Mutating a nanobody against a Cytophagales ClpS domain protein

A glutamate on a loop of the target stood out at this site, where two arginines and a threonine of the starting nanobody converged on it. The target was an adaptor protein ClpS core domain-containing protein from Cytophagales.

Target sequence: MQTIYANQKALPSRKQLTETLIETITESEEQLDASLERELVLFKDEKNELDYIINTLIQVCKLSSGDAFDVVSEANAKGHSTITTGTFNELKPLRKGVCDKNIWVEIL

Starting nanobody: QVQLVESGGGLVQAEGSLRLSCLVSGDVFGLYTLGWYRQAPGKQREFVARIGFDGDLYYADSVRGRFTISKDNSKKTLYLQMGSLQPEDTAVYYCRLTGRREYWGQGTQVTVSS

Folding the sequences together gives this model.
């Protein structure tokens, strides 16, 4: 997504492995049936306050407060959590809205 | 707590028409999509049509131009208007709602005789 993640040294991080997978999937899926459902995934974030992330998911992704709390808690505990599902075209504006808030999400 | 109930299936002659309905009951919060899938005997379930988050419509190539998906938010009902039906359209048709969670209806049988 952004060059920020490319600044890490040679050892692969979860972010680097995820970015490689996403680039491969995105290139393939952009040529596939628009009805194919994908996942919008939140990754663990150690920079932003949890409440900031929760409120972003409520406002941008229209999650209930309970669901937003669950997503952020799961991402913090397990490294990632699924926000919602949809086609690439449906998730793209959601990804943009969340990424504009400096929160790491990907369409997988 | 979300439930989907399909209706409107039945037996119809080739070139005929049917209108399927799917009543969505329960509290649905957030962004979601609604769609129809079908499964013929001995085959895998396949996509038919869906309405996306912003109302964008998607159709499988095999039904494009013959089927129309729509919804009525006041009645909480998803529809599939099926025209120019052929024996190959014979299947159990399922309503689907997805967002953070996924829900399926029980299915309704559509049989197209030649």
């Amino acid at each position: 997504m952004q060059t920020i993640y490319a600044n890490q040294k040679a050892l692969p991080s979860r972010k680097q492995l995820t970015e490689t997978l996403i680039e491969t999937i995105t290139e393939s899926e952009e040529q596939l049936d628009a009805s194919l459902e994908r996942e919008l995934v939140l990754f663990k974030d150690e920079k932003n306050e949890l409440d900031y992330i929760i409120n972003t998911l409520i406002q941008v992704c229209k999650l209930s407060s309970g669901d937003a709390f669950d997503v952020v808690s799961e991402a913090n505990a397990k490294g990632h959590s699924t926000i919602t599902t949809g086609t690439f075209n449906e998730l793209k504006p959601l990804r943009k809205g969340v990424c504009d808030k400096n929160i790491w999400v990907e369409i997988l | 707590q979300v439930q989907l109930v399909e209706s409107g299936g039945g037996l119809v002659q080739a070139e005929g028409s049917l209108r399927l309905s799917c009543l969505v009951s329960g509290d649905v919060f957030g962004l979601y999509t609604l769609g129809w899938y079908r499964q013929a005997p001995g085959k895998q379930r396949e996509f038919v049509a869906r309405i996306g988050f912003d109302g964008d419509l998607y159709y499988a190539d095999s039904v494009r131009g013959r089927f129309t998906i729509s919804k009525d938010n006041s009645k909480k009902t998803l529809y599939l208007q099926m025209g120019s039906l052929q024996p190959e359209d014979t299947a159990v048709y399922y309503c689907r709602l997805t967002g953070r969670r996924e829900y399926w209806g029980q299915g309704t049988q559509v049989t197209v005789s030649s």

That glutamate was target E37, met by binder R50, R96 and T98. The binder's CDR1 lay against target K62, L63, S64 and L94, its CDR2 against the helix carrying target E90, and its CDR3 along the target strand from T82 to T85. Numbering is sequential along each chain and follows no antibody scheme. All structures were predicted, and each effect came from comparing modelled interfaces, with nothing measured.

The first step was F53P in CDR2, and the predicted strength of binding shrank sharply. F53 had rested against target E90 and hydrogen bonded to it through the backbone. Proline has neither an aromatic ring nor a backbone NH, so it probably could not keep that arrangement. The variant could not be placed reliably on the target, and the starting sequence remained the working design.

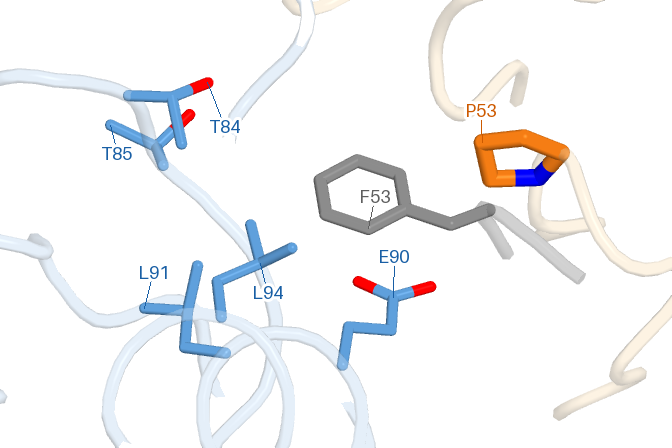
F53P laid onto the earlier pose near target E90, L91 and L94, with the old side chain gray, the new one orange and target residues blue. The close-ups each come from a single predicted structure, whose polar contacts are dashed; the text goes by what most predictions agree on, which may be fewer bonds.

The modelled grip of the next variant, G52S, loosened greatly. G52 in CDR2 had only grazed target E90, yet with serine no dependable bound arrangement emerged. Glycine may have been needed for its small size or for a backbone shape that other residues adopt poorly, and it was retained.

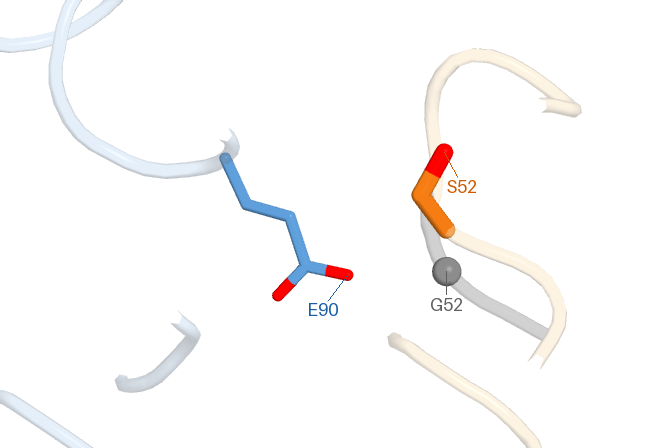
G52S beside target E90.

There was reason to expect that F53Y with R100Y made binding much weaker. The first mutation added a hydroxyl to the ring lying on target E90. The second removed a CDR3 arginine that lay against target D67 and V71 and hydrogen bonded to the backbone of T82. The pair gave no trustworthy complex and was dropped, and this step could not divide the blame.

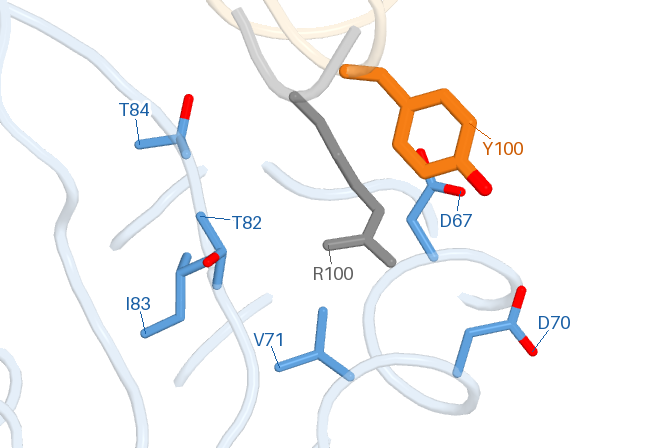
R100Y laid onto the earlier pose among target D67, V71, T82 and T84.

With T33D, the binder was predicted to hold the target far less tightly. T33 in CDR1 sat just within reach of target E37 and E90. Aspartate would put a third negative charge beside those two, and repulsion was a likely reason that the variant found no settled position. Threonine stayed.

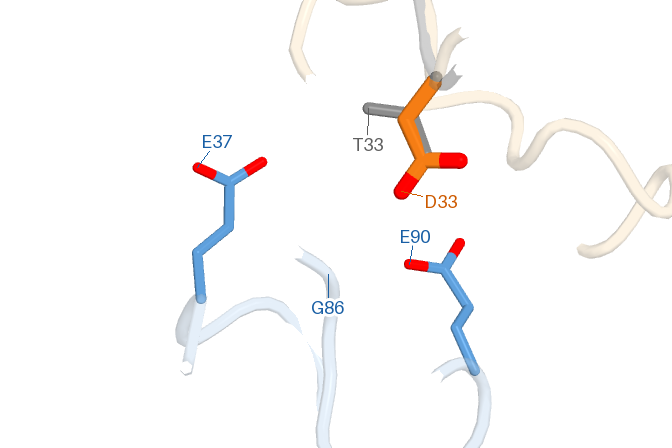
T33D laid onto the earlier pose near target E37, G86 and E90.

For the T98N variant, the computed strength of binding grew. This CDR3 residue hydrogen bonded to target E37 both before and after, so the contacts alone did not explain the gain. The asparagine amide reaches a little farther than the threonine hydroxyl and may have met the carboxylate at a better angle. T98N entered the working design.

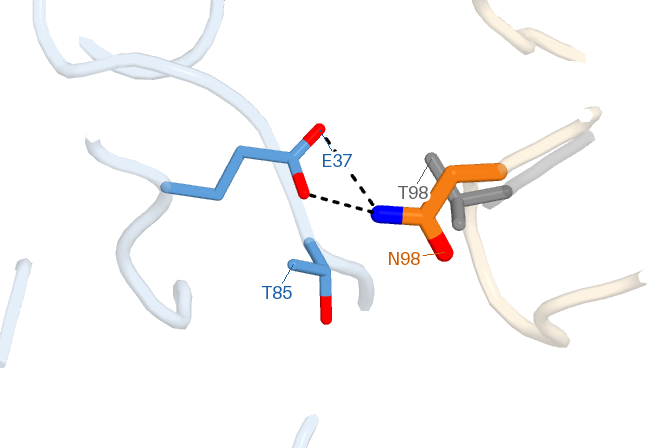
T98N with target E37 and T85.

The predicted grip of the R50W variant loosened drastically. R50 in CDR2 had formed salt bridges with both target E37 and E90. Tryptophan is bulky and uncharged, and presumably left the neighbouring acids without a shared partner. No reliable complex was obtained, and the mutation was discarded.

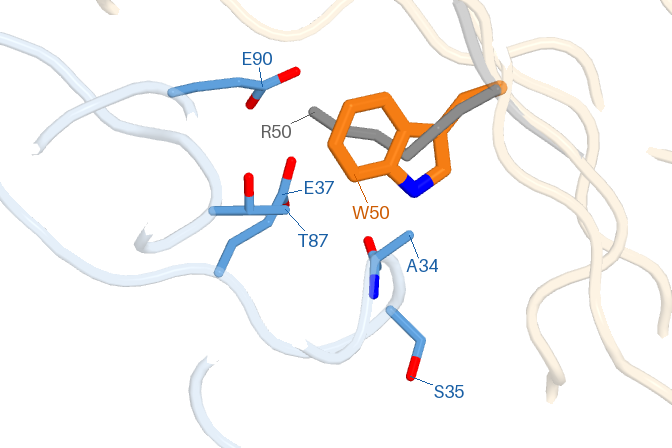
R50W laid onto the earlier pose near target S35, E37, T87 and E90.

N98R was expected to make binding weaker. The arginine leaned on target T85 and gave up the hydrogen bond to E37, despite its complementary charge. Contacts appeared elsewhere, including a salt bridge from binder R100 to target E74, but binder G99 and R100 lost backbone hydrogen bonds to target T85 and T84. The long side chain seemed to have disturbed the fit of CDR3 along the strand, and N98 was kept.

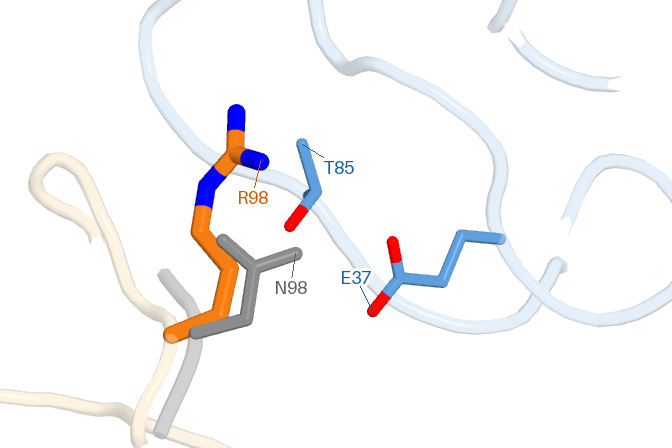
N98R with target E37 and T85.

With R101T, the modelled binder appeared to bind less tightly. In the working design, this CDR3 arginine formed a salt bridge with D67 on a target helix, whereas the short, neutral threonine made no lasting contact. Loss of the charge pair was the simplest explanation, and R101 stayed.

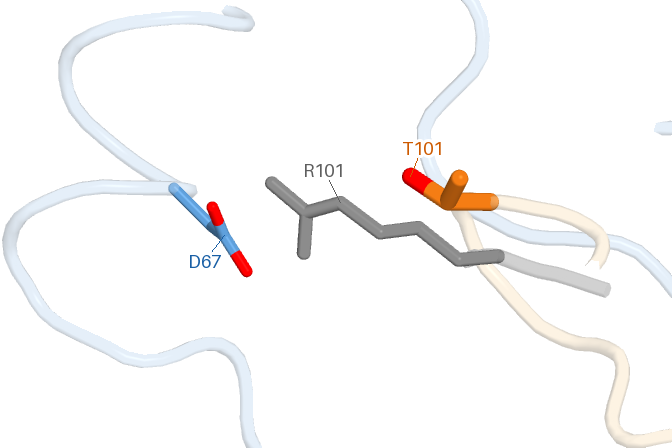
R101T beside target D67.

For the variant combining V28T and D54N, the predicted strength of binding grew. Position 28 in CDR1 had no persistent contact with the target in either form. In CDR2, D54 had also lacked one, but N54 settled against target E90, and binder R50 added close contact with target E37. Removing a negative charge near E90 plausibly helped, although neither mutation was tried alone. Both were carried forward.

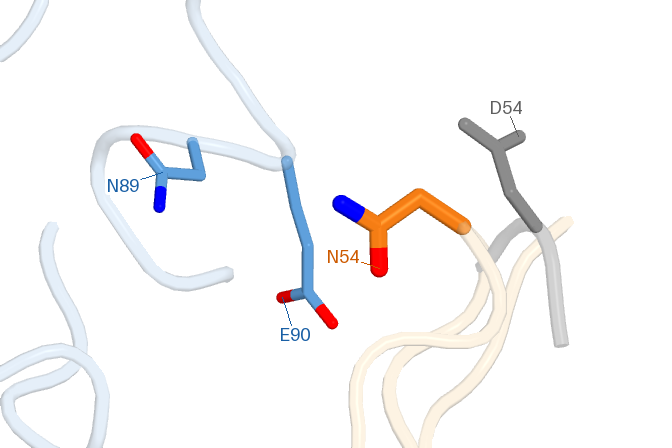
D54N with target N89 and E90.

The computed grip of the R100S variant loosened severely. At this stage binder R100 lay against target D67, formed a salt bridge with it and hydrogen bonded to the backbone of target T82, while its own backbone bonded to target T84. Serine was probably too short to span helix and strand, and it offered no charge. The variant had no convincing placement and was set aside.

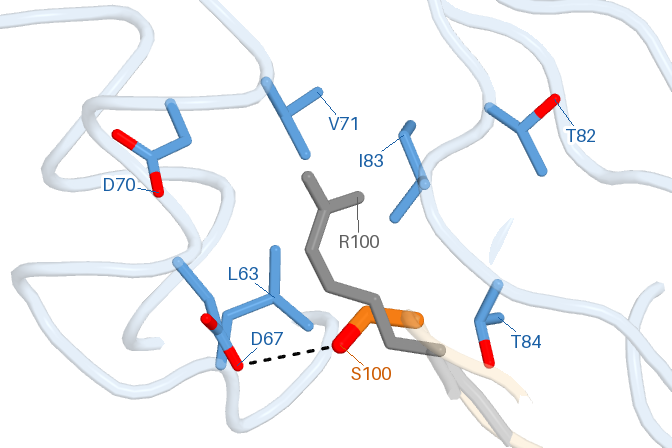
R100S among target D67, V71, T82, I83 and T84.

There was reason to expect weaker binding from N54R. The arginine traded contact with target E90 for a hydrogen bond to the backbone of target N89. Binder T33 and F53 gained contacts with target E37 and L91, respectively, but binder R100 lost its salt bridge to target D67 and its backbone bond to T84. Those losses may have outweighed the gains, and N54 remained.

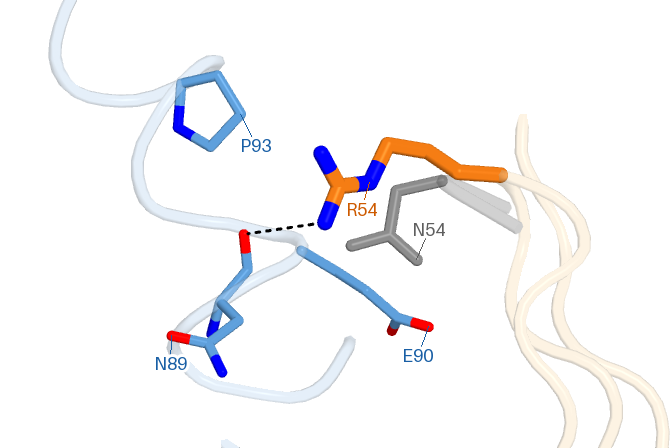
N54R near target N89, E90 and P93.

With T33S, the binder appeared in the prediction to bind more tightly. Serine, like threonine, only brushed target E37 and E90, so no new contact accounted for the result. Shedding a methyl group while keeping a neutral hydroxyl may have eased crowding without the charge that aspartate had brought. T33S joined the working design.

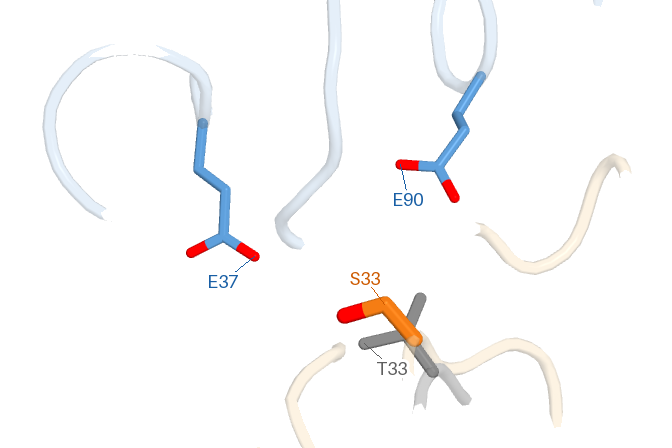
T33S with target E37 and E90.

For the L31Q and D56Q double variant, the modelled strength of binding shrank greatly. L31 in CDR1 had nestled against target K62 and L94, and glutamine kept only K62. In CDR2, Q56 made a hydrogen bond to target N89, which aspartate had scarcely reached. Binder S33 also bonded to target E37, while binder R100 lost its salt bridge to target D67. The new polar contacts apparently did not repay the lost hydrophobic contact and charge pair, but the two mutations were not separated. Neither was kept.

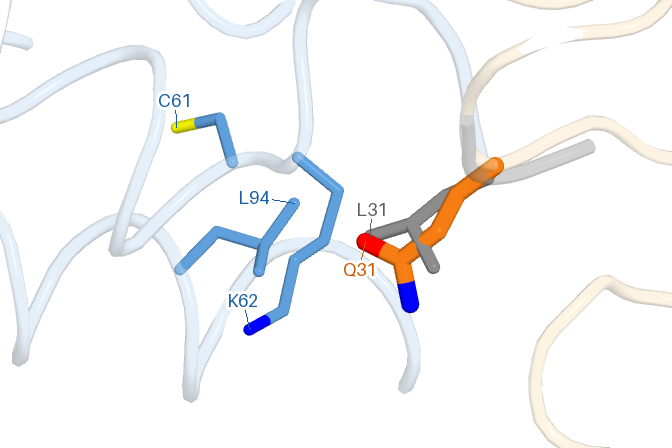
L31Q among target C61, K62 and L94.

The predicted grip of the N54L variant loosened. Leucine still lay against target E90, but the binder shifted on the target. Similar in size to asparagine yet nonpolar, it was probably a poorer neighbour for a carboxylate. The working design kept its asparagine.

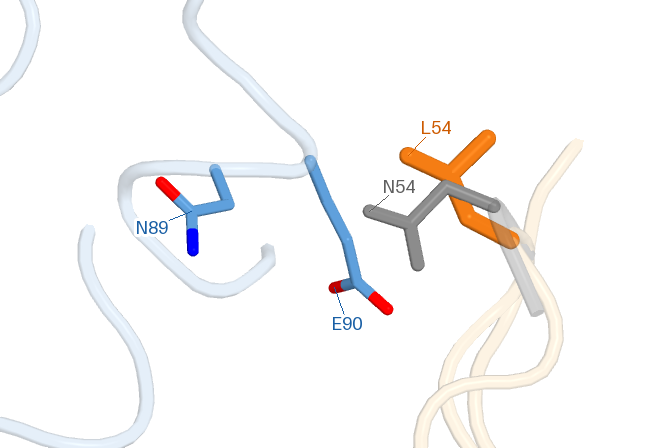
N54L with target N89 and E90.

R100Y, now on its own, was expected to make binding much weaker. Tyrosine rested on target D67 and V71 and preserved the backbone bond to T84, but lost the salt bridge to D67 and the hydrogen bonds to the backbone of T82 and I83. Across the interface, binder R50 lost its salt bridge to target E90, although R50 and N54 each gained a hydrogen bond. Filling the space seemed to be no substitute for the charge and hydrogen bond donors of arginine, which stayed.

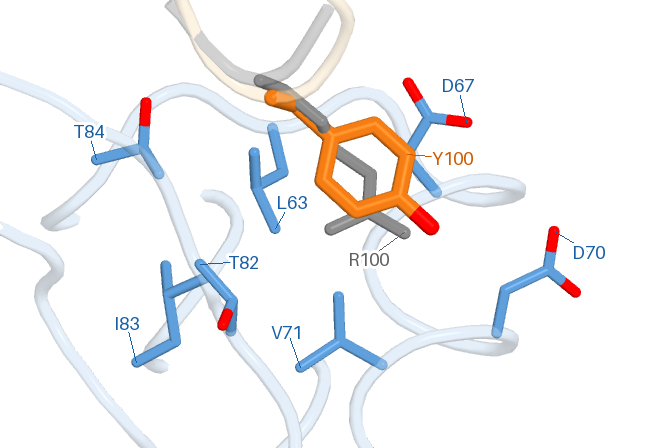
R100Y among target D67, V71, T82, I83 and T84.

With G30D, the binder was computed to bind less tightly. Either residue made only glancing contact with target K62, but the binder moved and the CDR1 contacts rearranged. Binder F29 came away from target L63 and S64, and binder L31 left target K62 for C61 and T84. Glycine may have allowed the loop shape that seated both hydrophobic neighbours, and it was retained.

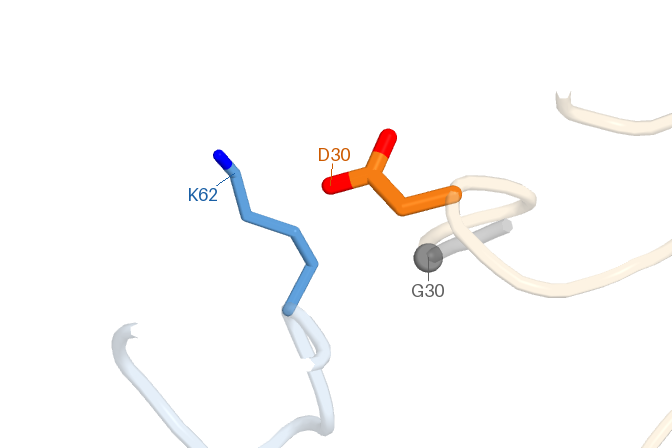
G30D beside target K62.

For the R50P variant, the predicted strength of binding fell steeply, and no credible complex emerged. Proline could not replace the salt bridges to target E37 and E90, and it may also have distorted the binder's backbone. Together with the tryptophan result, this pointed to the loss of arginine as the shared problem. R50 stayed.

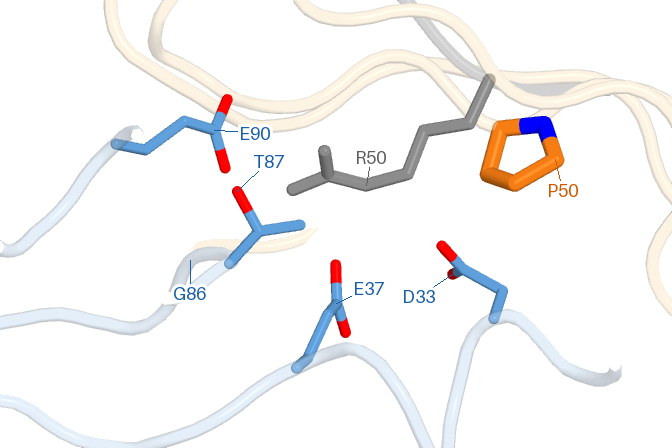
R50P laid onto the earlier pose near target E37, T87 and E90.

The modelled grip of the variant carrying F29Y and L31A loosened. Y29 kept contact with target S64 but not L63, and A31 gave up target K62 and L94 while making a backbone hydrogen bond to T84. Binder G30, S33 and N98 picked up contacts, but binder R100 lost its salt bridge to target D67. Reduced hydrophobic contact from CDR1 was a plausible cause, though it could not be assigned to either mutation. Both were dropped.

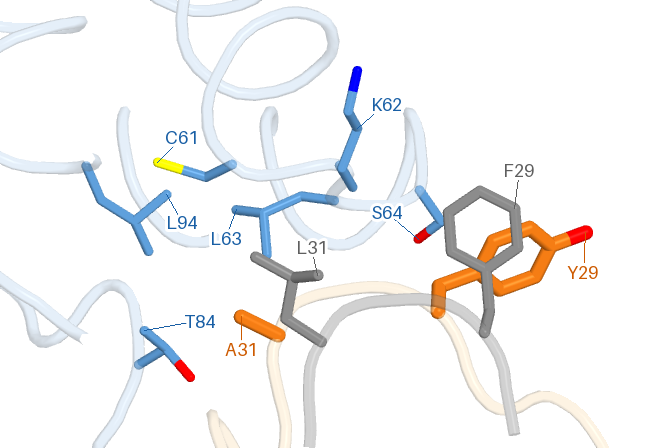
F29Y and L31A among target K62, L63, S64, T84 and L94.

There was reason to expect that R101P made binding far weaker. Like threonine, proline lost the salt bridge to target D67. In addition, the binder shifted, its G99 lost the backbone hydrogen bonds to target T85, and its R100 lost the other salt bridge to D67. New contacts from binder F47 and N98 to target L36 and T85 did not compensate. The rigid proline probably bent CDR3 out of register with the strand, and the working design was left unchanged.

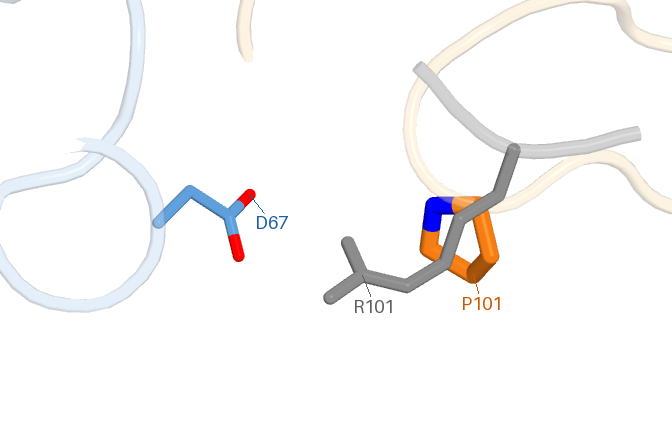
R101P beside target D67.

The best design overall carried V28T, T33S, D54N and T98N. It was predicted to bind far better than the starting nanobody, and its interface was modelled with confidence.

Final sequence: QVQLVESGGGLVQAEGSLRLSCLVSGDTFGLYSLGWYRQAPGKQREFVARIGFNGDLYYADSVRGRFTISKDNSKKTLYLQMGSLQPEDTAVYYCRLNGRREYWGQGTQVTVSS

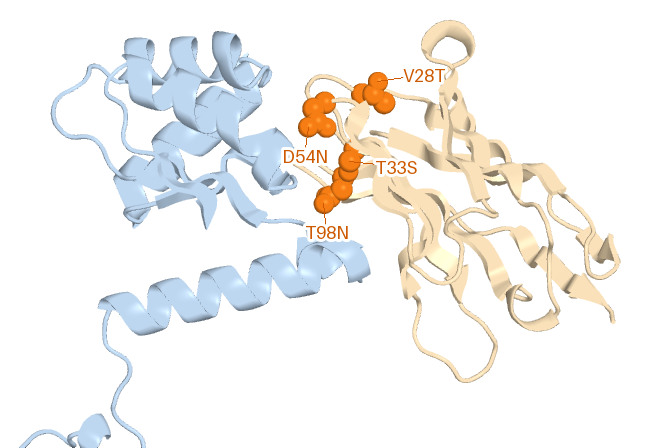
The whole final complex, with the target pale blue, the binder pale orange and the side chains changed by V28T, T33S, D54N and T98N as orange spheres.

The predictions favored a binder that met this target's acidic residues with well-placed arginines. Binder R50 bridged target E37 and E90, binder R96 also paired with E37, and binder R100 and R101 engaged target D67. The backbone of binder G99 and R100 held the target strand at T84 and T85. Hydrophobic side chains completed the interface, with binder F29 on target L63 and S64, L31 on target K62 and L94, and F53 on target E90 and L94. Near the two glutamates, small neutral polar residues fared best: serine at binder position 33 and asparagine at 54 and 98.

The predictions disfavored replacing binder R50, R100 or R101, adding an acid at 33, placing arginine at 54 or 98, and using leucine at 54. They also went against giving side chains to binder G30 or G52, putting proline at 50, 53 or 101, and both paired changes that removed L31. New contacts seldom appeared to help when they came at the cost of an existing salt bridge or the pairing of CDR3 with the target strand.